# An antibody Fv against a lipoyl-binding domain protein

The target is a lipoyl-binding domain-containing protein from Bacillaceae.

Target sequence: MTKLELITQEWMSQEIVTSPLYGTIEEVLIGTNQRVDEWEPLFIIKNLNGTFQQITVGISGILSKLNVSKNDQITPGFVMAHIIPDK

Starting Fv, numbered sequentially along each chain: VH: QVQLVQSGGGLVQPGGSLRVSCAASGFTLSYRYMDWVRQAPGKGFEWVGRSVYSSGSYTTEYAASVRGRFTISRHTSEDLLYLELNTVKTEDTAVYFCARSLSSKRGDELYPGSFNIWGQGTMVTVSS VL: DIQMTQSPSSVSASVGDRVIITCRASQGISNYLAWYQQKPGRAPRLLIYDASKLKSGVPSRFSGRGSGTEFTLTINSLQPEDFATYYCQQYDSDPWTFGGGTKVEIK

Folding the sequences together gives this model.
């Protein structure tokens, strides 16, 4: 069984996906107006120590806004994306 | 539109080799959980194997019935997934599907889950 | 390996009927169970995951229940497009395994 780390945020009408750490965007796995499935990997972040983490969310919906690109530097709390949840 | 488009397949003799291809469209294969599943004519499904990204690398797992004979590989920059069938047997005759799996949350960890996107299937017939 | 047993193997039904399909696991699988619909010559379609969660775009007449070893898929008002074969699948432990299928046919 393959294990991954996960990070999630909860918001009222539109989920905001924030970075939990300092690092660099290694990959962006989702595009604007694409469907997000529950726990789908959205971003890969390279930590300052050179290790990789996947960013996921515990909701499904449509990615409404994408604020990052590959190689962008990020800090804790930086808003990487917005998701309009399914109801 | 997110989809998986398969190609390859066909007739192969017992002991022979064949490759089935699976192309991602509308999403990148990078870091996605990908599986192969087969369905013998008029039968149910058998899981064949998976390719996942874990701990900095891609790893594969196989069903016992195909381990050592089949190989799953990727050409990730081209969004292609492959299944190589080697040393095939008549019981390998089936429609082969590629699938992208959802993640399954278990406590604070994620694992591969159910199959939310399926390719259209590719028939492989093993016959003399 | 976890064996998945579906019942019935087939059911004849009319439009508007309520159809219940059962899946039993040979050992506890918590809620790590999915239901798929397959029409002839087509790829399967995910209906239900995590035993009871409805996949986006699937009609609400489909519902799933269960945990542990006993699971059901219910179609509350069968529609013409629901005539198909239905499969359960566990994803608790490798290898992933499927039920034998239940064919829902026109009466």
């Amino acid at each position: 069984m393959t294990k991954l780390e996960l990070i999630t945020q909860e918001w009222m009408s539109q989920e905001i996906v924030t970075s939990p750490l300092y690092g660099t965007i290694e990959e962006v796995l989702i595009g604007t107006n694409q469907r997000v499935d529950e726990w789908e990997p959205l971003f890969i972040i390279k930590n300052l120590n050179g290790t990789f983490q996947q960013i996921t969310v515990g909701i499904s919906g449509i990615l409404s806004k994408l604020n990052v690109s590959k190689n962008d530097q990020i800090t804790p709390g930086f808003v990487m994306a917005h998701i309009i949840p399914d109801k | 539109q997110v989809q998986l488009v398969q190609s390859g397949g066909g007739l192969v003799q017992p002991g022979g080799s064949l490759r089935v291809s699976c192309a991602a469209s509308g999403f990148t294969l990078s870091y996605r959980y990908m599986d192969w599943v087969r369905q013998a004519p008029g039968k149910g499904f058998e899981w064949v194997g998976r390719s996942v990204y874990s701990s900095g690398s891609y790893t594969t797992e196989y069903a016992a019935s195909v381990r050592g004979r089949f190989t799953i590989s990727r050409h990730t920059s081209e969004d292609l997934l492959y299944l190589e069938l080697n040393t095939v047997k008549t019981e390998d005759t089936a429609v082969y599907f590629c699938a992208r799996s959802l993640s399954s949350k278990r406590g604070d960890e994620l694992y591969p889950g159910s199959f939310n996107i399926w390719g259209q299937g590719t028939m492989v017939t093993v016959s003399s | 390996d976890i064996q998945m047993t579906q019942s019935p193997s087939s059911v004849s039904a009319s439009v508007g009927d309520r159809v219940i399909i059962t899946c039993r696991a040979s050992q506890g699988i918590s809620n790590y169970l999915a239901w798929y619909q397959q029409k002839p010559g087509r790829a399967p379609r995910l209906l239900i995951y995590d035993a009871s969660k409805l996949k986006s775009g699937v009609p609400s007449r489909f519902s799933g229940r269960g945990s542990g070893t006993e699971f059901t898929l219910t179609i509350n008002s069968l529609q013409p497009e629901d005539f198909a074969t239905y499969y359960c699948q566990q994803y608790d432990s490798d290898p992933w395994t499927f039920g034998g299928g239940t064919k829902v046919e026109i009466k």

Binding was never measured here; every structure and effect described is a computer prediction.

## The target's N-terminus and the light-chain edge

What does heavy E109D/Y111G do?

The predicted effect is neutral, and the starting Fv remains the parent sequence. Heavy Glu109 forms a salt bridge with target Lys3, while heavy Tyr111 lies against target Met1, Thr2 and Lys3. Neither the shorter aspartate nor the glycine keeps a steady contact, and the Fv shifts. These N-terminal contacts appear dispensable.

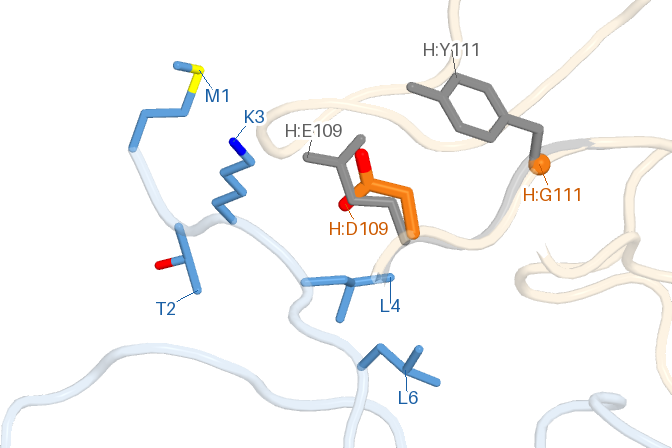
Heavy E109D/Y111G near target Met1, Thr2 and Lys3, with old side chains in gray, new ones in orange and target residues in blue. Throughout, dashed lines are the polar contacts of just the one model drawn; the text follows the consensus of the predictions, so the two can differ.

How does heavy R106V/light S56Q fare?

Its predicted effect is negative. Heavy Arg106 only grazes target Met1, and valine loses that touch. Light Gln56 rests against target Arg35, as the serine does. Elsewhere, heavy Tyr53 gains contact with target Leu4, and light Asp50 no longer sits near the like charge of target Glu38. These changes do not explain the decline.

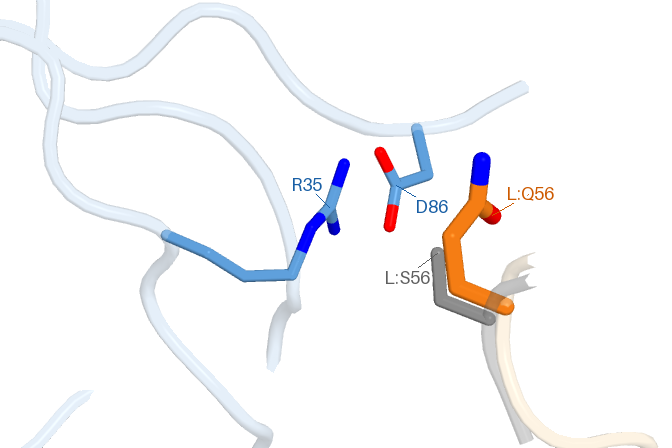
Light S56Q with target Arg35 and Asp86.

What comes of heavy S54N/L102Y?

This mutant has a negative predicted effect. Heavy position 54 stays on the fringe of the target's N-terminus, and heavy Tyr102 sits against target Asp37 as the leucine does. However, light Lys55 loses its salt bridge to that aspartate. The larger ring may disturb its neighbours, though the two swaps cannot be separated.

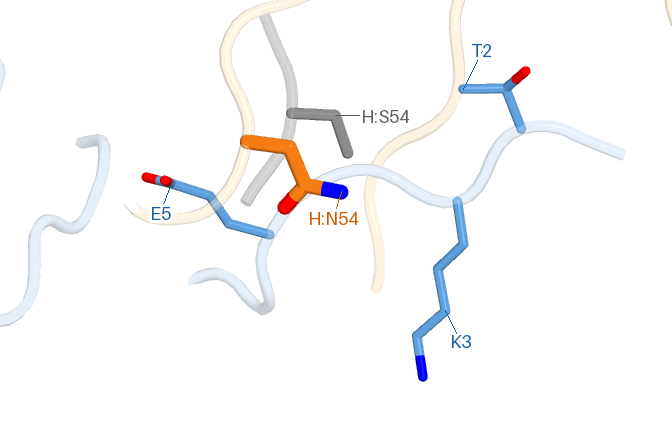
Heavy S54N beside target Thr2, Lys3 and Glu5.

And heavy E109Y/L110I?

The predicted effect is negative. Heavy Tyr109 trades the salt bridge with target Lys3 for contact with target Leu6. Heavy Leu110 touches target Trp39 and Thr56 and makes a backbone-to-backbone hydrogen bond with target Leu4. Isoleucine loses that bond and touches target Ile7 and Trp39. Branching close to the backbone may suit this loop poorly, but either swap could be responsible.

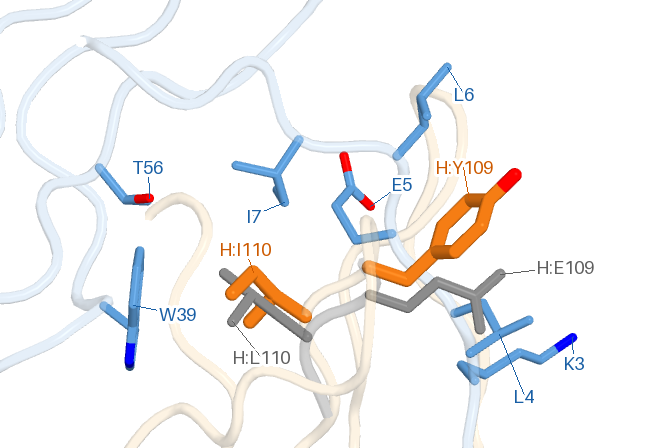
Heavy E109Y/L110I among target Lys3, Leu4, Leu6, Ile7 and Trp39.

What happens with heavy E109M/light Y49L?

The pair has a negative predicted effect. The salt bridge from heavy Glu109 to target Lys3 disappears, as does the hydrogen bond from light Tyr49 to target Glu38. Neither nonpolar replacement finds a steady partner. Since the first mutant gives up the same bridge without apparent cost, the tyrosine is plausibly the greater loss.

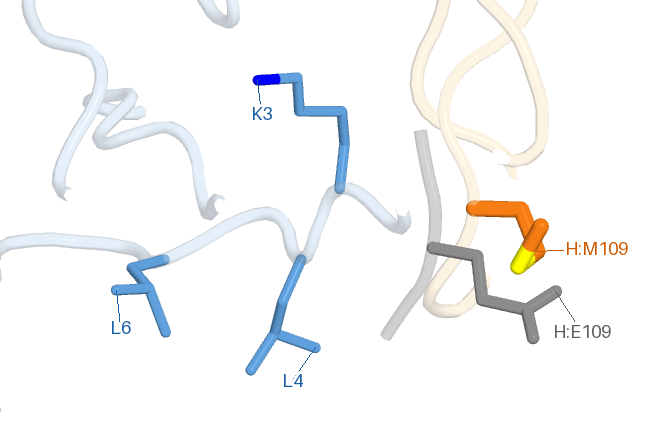
Heavy E109M near target Lys3, Leu4 and Leu6.

What does heavy R106K change?

The predicted effect is neutral, so the parent sequence keeps its arginine. Lysine retains the positive charge and brushes target Met1 just as lightly, which fits a position at the margin of the interface.

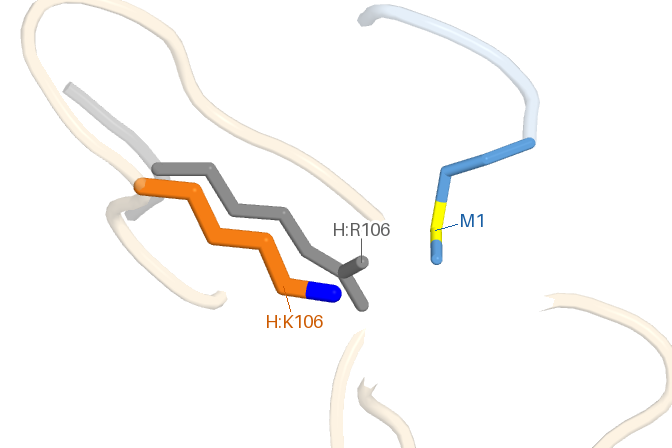
Heavy R106K next to target Met1.

## The target's acidic loop

How does heavy R100K/light K55L fare?

The predicted effect is positive, and this mutant becomes the parent sequence. Heavy Lys100 preserves the salt bridge to target Glu40, whereas light Leu55 gives up the one to target Asp37. The Fv shifts, and heavy Ser103 gains hydrogen bonds to target Glu40 through both its backbone and its side chain. Heavy Tyr111 leaves target Met1 and Thr2.

A closer fit around Glu40 may outweigh the lost bridge, since exposed charge pairs compete with water and often contribute little. Neither swap can be credited alone.

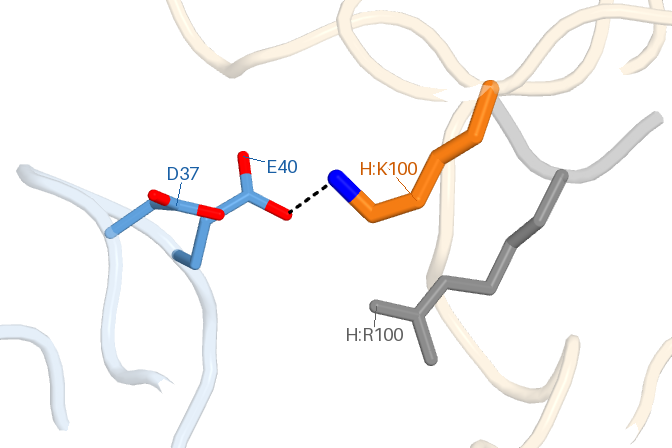
Heavy R100K with target Asp37 and Glu40.

What about heavy K105V/light Y49K?

Against the new parent sequence, the predicted effect is negative. Heavy Val105 still touches target Trp39, and light Lys49 forms a salt bridge with target Glu38, which the tyrosine only skims in this parent. The Fv also moves. The contacts offer no clear explanation, but they show that an added charge pair does not guarantee a better design.

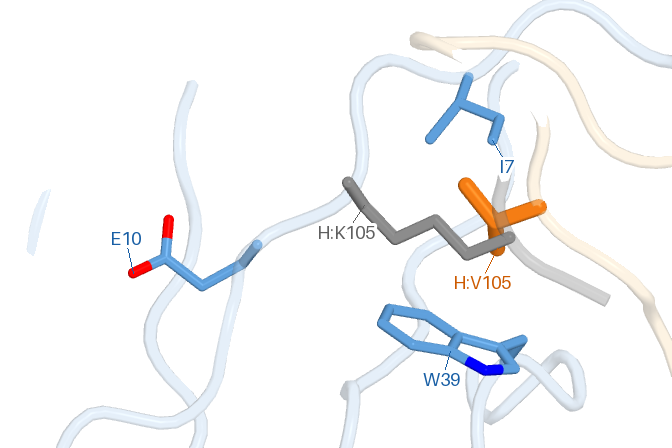
Heavy K105V near target Ile7, Glu10 and Trp39.

What does heavy R32Y do?

This single swap has a negative predicted effect. Heavy Arg32 forms a salt bridge with target Glu40 and hydrogen bonds to the backbone of target Leu29 and Pro41. Tyrosine merely leans on Pro41, and in the shifted complex heavy Asn116 loses its hydrogen bond to target Asp37. Arginine probably suits this spot because it combines a positive charge with several hydrogen-bond donors.

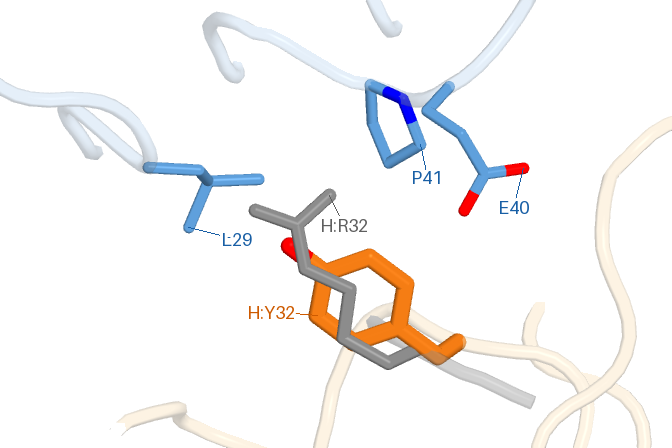
Heavy R32Y among target Leu29, Glu40 and Pro41.

And the combination heavy R32Y/S114T?

Here the predicted effect is strongly negative. Heavy Tyr32 again replaces the arginine's polar network with a contact to target Pro41, and heavy Asn116 again lets go of target Asp37. The larger drop than with R32Y alone points to an added cost from S114T. Neither serine nor threonine there holds the target steadily, so the cost may be indirect, perhaps through loop shape.

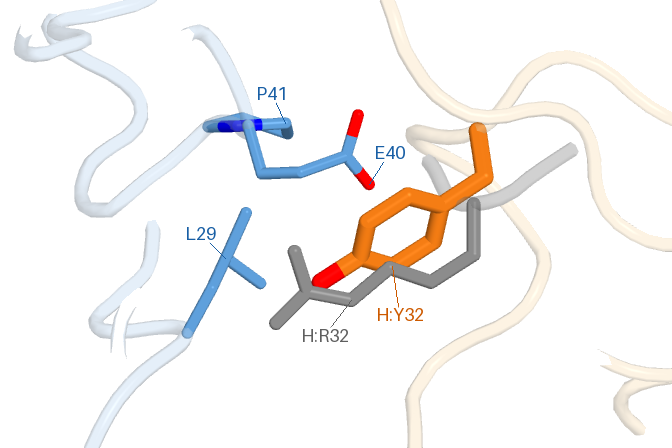
The heavy R32Y swap of this mutant, with target Leu29, Glu40 and Pro41.

What follows from heavy L102D/S103T?

The predicted effect is large and negative. Heavy Thr103 keeps the serine's contacts with target Trp39 and Glu40. Heavy Asp102, however, abandons the leucine's place against target Asp37 and scarcely reaches Glu40. The Fv shifts, breaking the hydrogen bonds from heavy Asn116 to target Asp37 and from light Ser56 to target Arg35. Repulsion between the new aspartate and the acidic loop is a likely cause, though this pair alone cannot establish it.

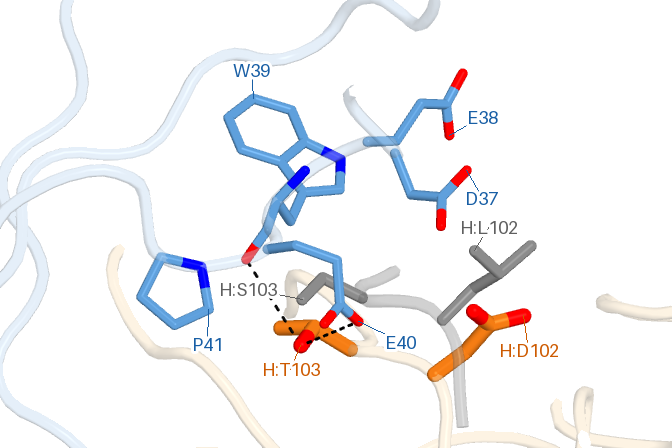
Heavy L102D/S103T along the target loop from Asp37 to Pro41.

## The target's Trp39 and its surroundings

How does heavy T28N/L110V turn out?

Its predicted effect is negative. Heavy Thr28 rests on target Leu29, which the more polar asparagine hardly reaches. Heavy Val110 keeps the leucine's contact with target Trp39 and adds target Leu4, and in the shifted complex heavy Lys100 gains a salt bridge to target Asp37. Poorer cover of Leu29, or a smaller side chain beside Trp39, may outweigh those gains.

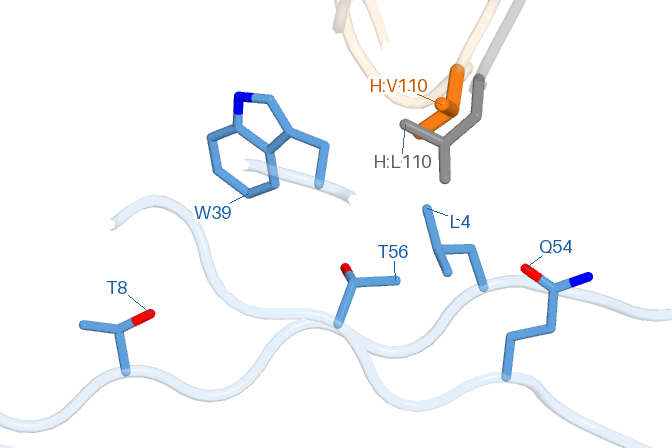
Heavy L110V near target Leu4, Trp39 and Thr56.

What happens with heavy S101D?

The swap has a negative predicted effect. Serine and aspartate both make only glancing contact with target Glu40, but the Fv moves and heavy Arg32 loses its hydrogen bond to the backbone of target Pro41. A negative charge near Glu40 may unsettle the surrounding bonds even without close contact.

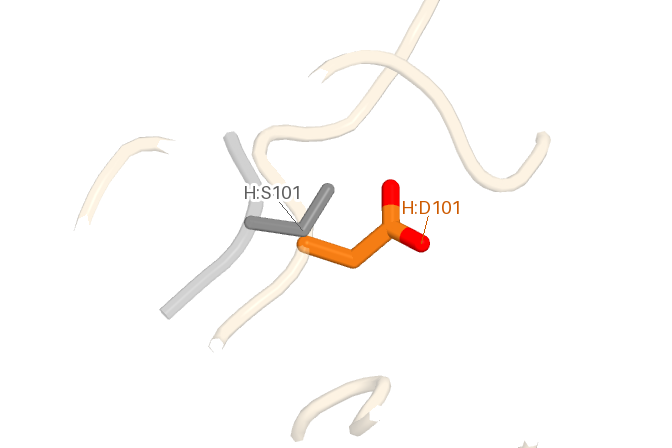
Heavy S101D, with no target residue near enough to be drawn.

What does heavy S103P/light K53T do?

The predicted effect is negative. Heavy Pro103 lies against target Trp39 and Glu40 but loses the serine's hydrogen bonds to them, as proline has neither a hydroxyl nor a backbone NH. Light Thr53 drops the lysine's salt bridge to target Glu38, and the Fv shifts. Both swaps remove polar links to the same loop, so either could account for the result.

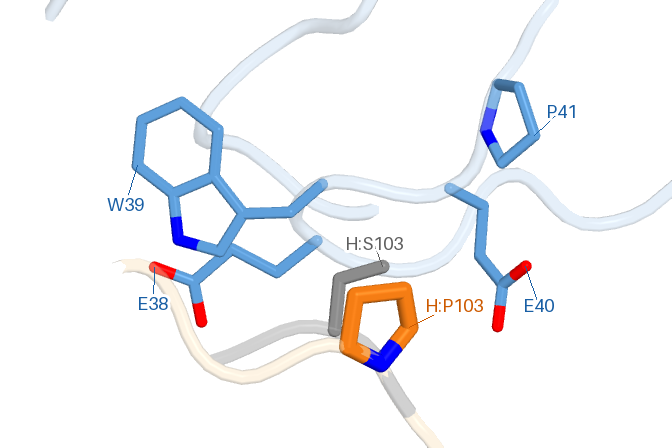
Heavy S103P beside target Glu38, Trp39, Glu40 and Pro41.

What about heavy L102D by itself?

Alone, it has a strongly negative predicted effect. Leucine's contact with target Asp37 gives way to a faint one with target Glu40. The Fv shifts and again loses the bonds from heavy Asn116 to target Asp37 and from light Ser56 to target Arg35. This swap therefore suffices for a large drop without S103T, probably because it replaces nonpolar packing with a carboxylate facing other carboxylates.

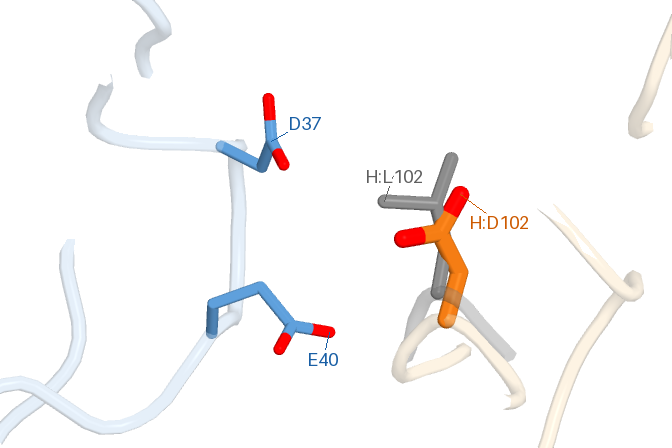
Heavy L102D with target Asp37 and Glu40.

How does heavy R32F/Y53I fare?

The predicted effect is strongly negative. Like tyrosine, heavy Phe32 touches target Pro41 without the arginine's salt bridge or hydrogen bonds. Heavy Ile53 loses the tyrosine's contact with target Met1, and as the Fv moves, heavy Asn116 parts from target Asp37. This fits a preference for arginine at heavy position 32, although the share due to Y53I is unknown.

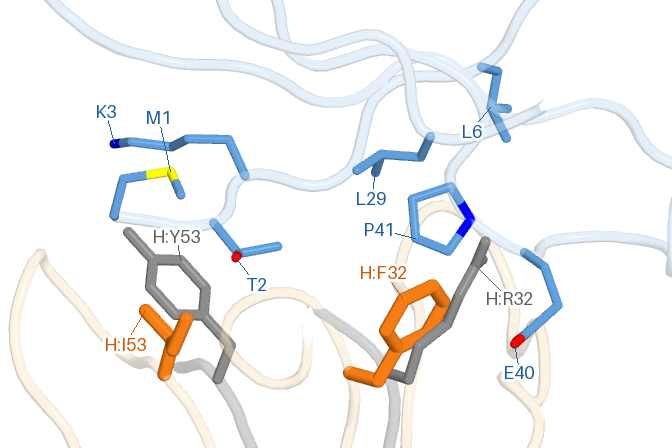
Heavy R32F/Y53I with target Met1, Leu29, Glu40 and Pro41.

What comes of heavy L110F?

This swap has a positive predicted effect and joins the parent sequence. Where the leucine touches only target Trp39, heavy Phe110 also reaches target Lys3. Heavy Tyr31 meanwhile gains a hydrogen bond to target Glu27 and contacts with target Met1 and Gln54.

A broad aromatic ring may fill the space by the tryptophan and the lysine's hydrocarbon stem better than leucine does. That reading agrees with the poorer isoleucine and valine mutants, although each carries a second swap.

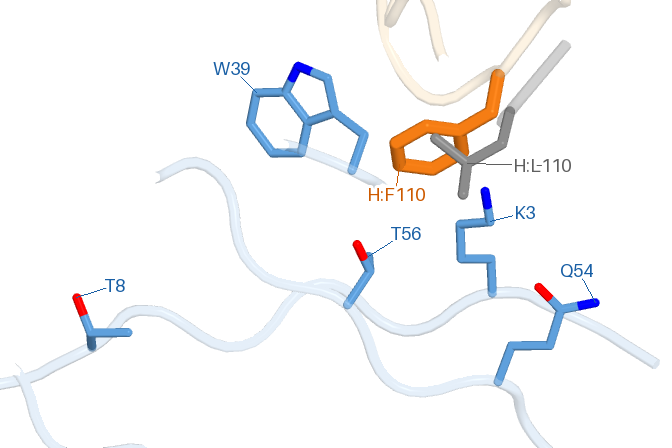
Heavy L110F among target Lys3, Trp39, Gln54 and Thr56.

And heavy Y111I/light S56Y?

The predicted effect is positive, and both swaps are carried forward. Heavy position 111 has no steady contact before or after. Light Tyr56 exchanges the serine's hydrogen bond to target Arg35 for packing against target Arg35 and Asp86, while light Tyr49 settles against target Glu38.

An aromatic ring can offer arginine a broader surface than the glutamine tried earlier, making light S56Y the more visible explanation. An indirect contribution from heavy Y111I remains possible.

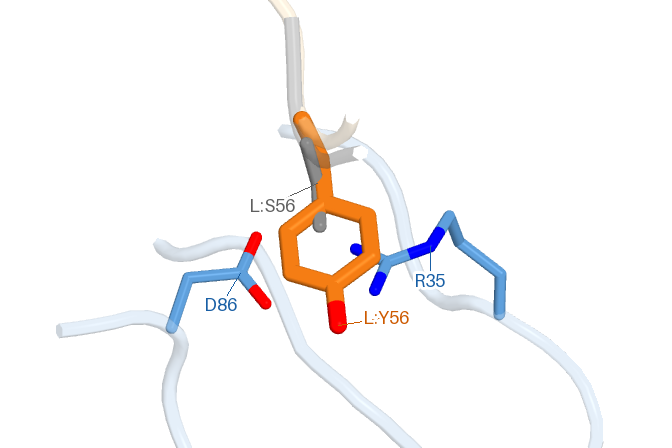
Light S56Y with target Arg35 and Asp86.

## The interface as a whole

Which design comes out best?

It combines heavy R100K/L110F/Y111I with light K55L/S56Y. Relative to the starting Fv, the predicted effect is strongly positive, and the interface is modelled with confidence.

Its sequence: VH: QVQLVQSGGGLVQPGGSLRVSCAASGFTLSYRYMDWVRQAPGKGFEWVGRSVYSSGSYTTEYAASVRGRFTISRHTSEDLLYLELNTVKTEDTAVYFCAKSLSSKRGDEFIPGSFNIWGQGTMVTVSS VL: DIQMTQSPSSVSASVGDRVIITCRASQGISNYLAWYQQKPGRAPRLLIYDASKLLYGVPSRFSGRGSGTEFTLTINSLQPEDFATYYCQQYDSDPWTFGGGTKVEIK

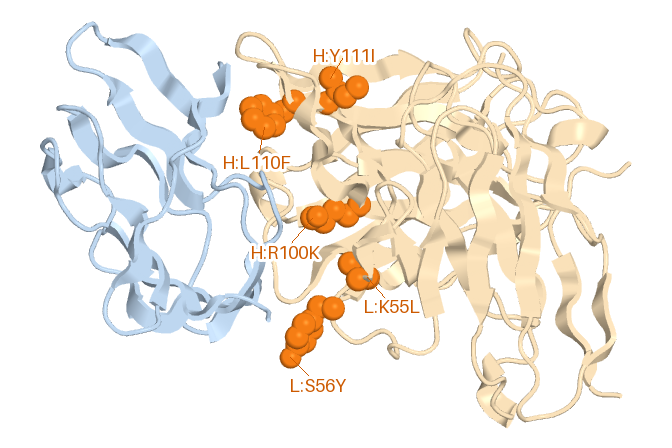
The whole final complex, with the target in pale blue, the Fv in pale orange and side chains that differ from the start as orange spheres.

What does this target want from a binder?

The predictions favor well-placed positive charges and hydrogen-bond donors around the target's acidic loop. Heavy Arg32, Lys100 and Ser103 converge on target Glu40, with the arginine also holding the target backbone. Light Tyr49 and Lys53 meet target Glu38, and heavy Asn116 bonds to target Asp37.

Around these, they favor nonpolar and aromatic packing, most clearly heavy Leu102 against target Asp37 and heavy Phe110 against target Trp39 and Lys3. The best design also covers target Leu29 with heavy Thr28 and Tyr31, and target Arg35 with light Tyr56.

They disfavor aspartate at heavy positions 101 and especially 102, aromatic replacements for heavy Arg32 and, less certainly, proline at heavy position 103 or threonine at heavy position 114. Salt bridges alone are a poor guide: the models tolerate losing those to target Lys3 and Asp37, while every mutant that breaks the hydrogen bonds of heavy Arg32 or Ser103 fares worse.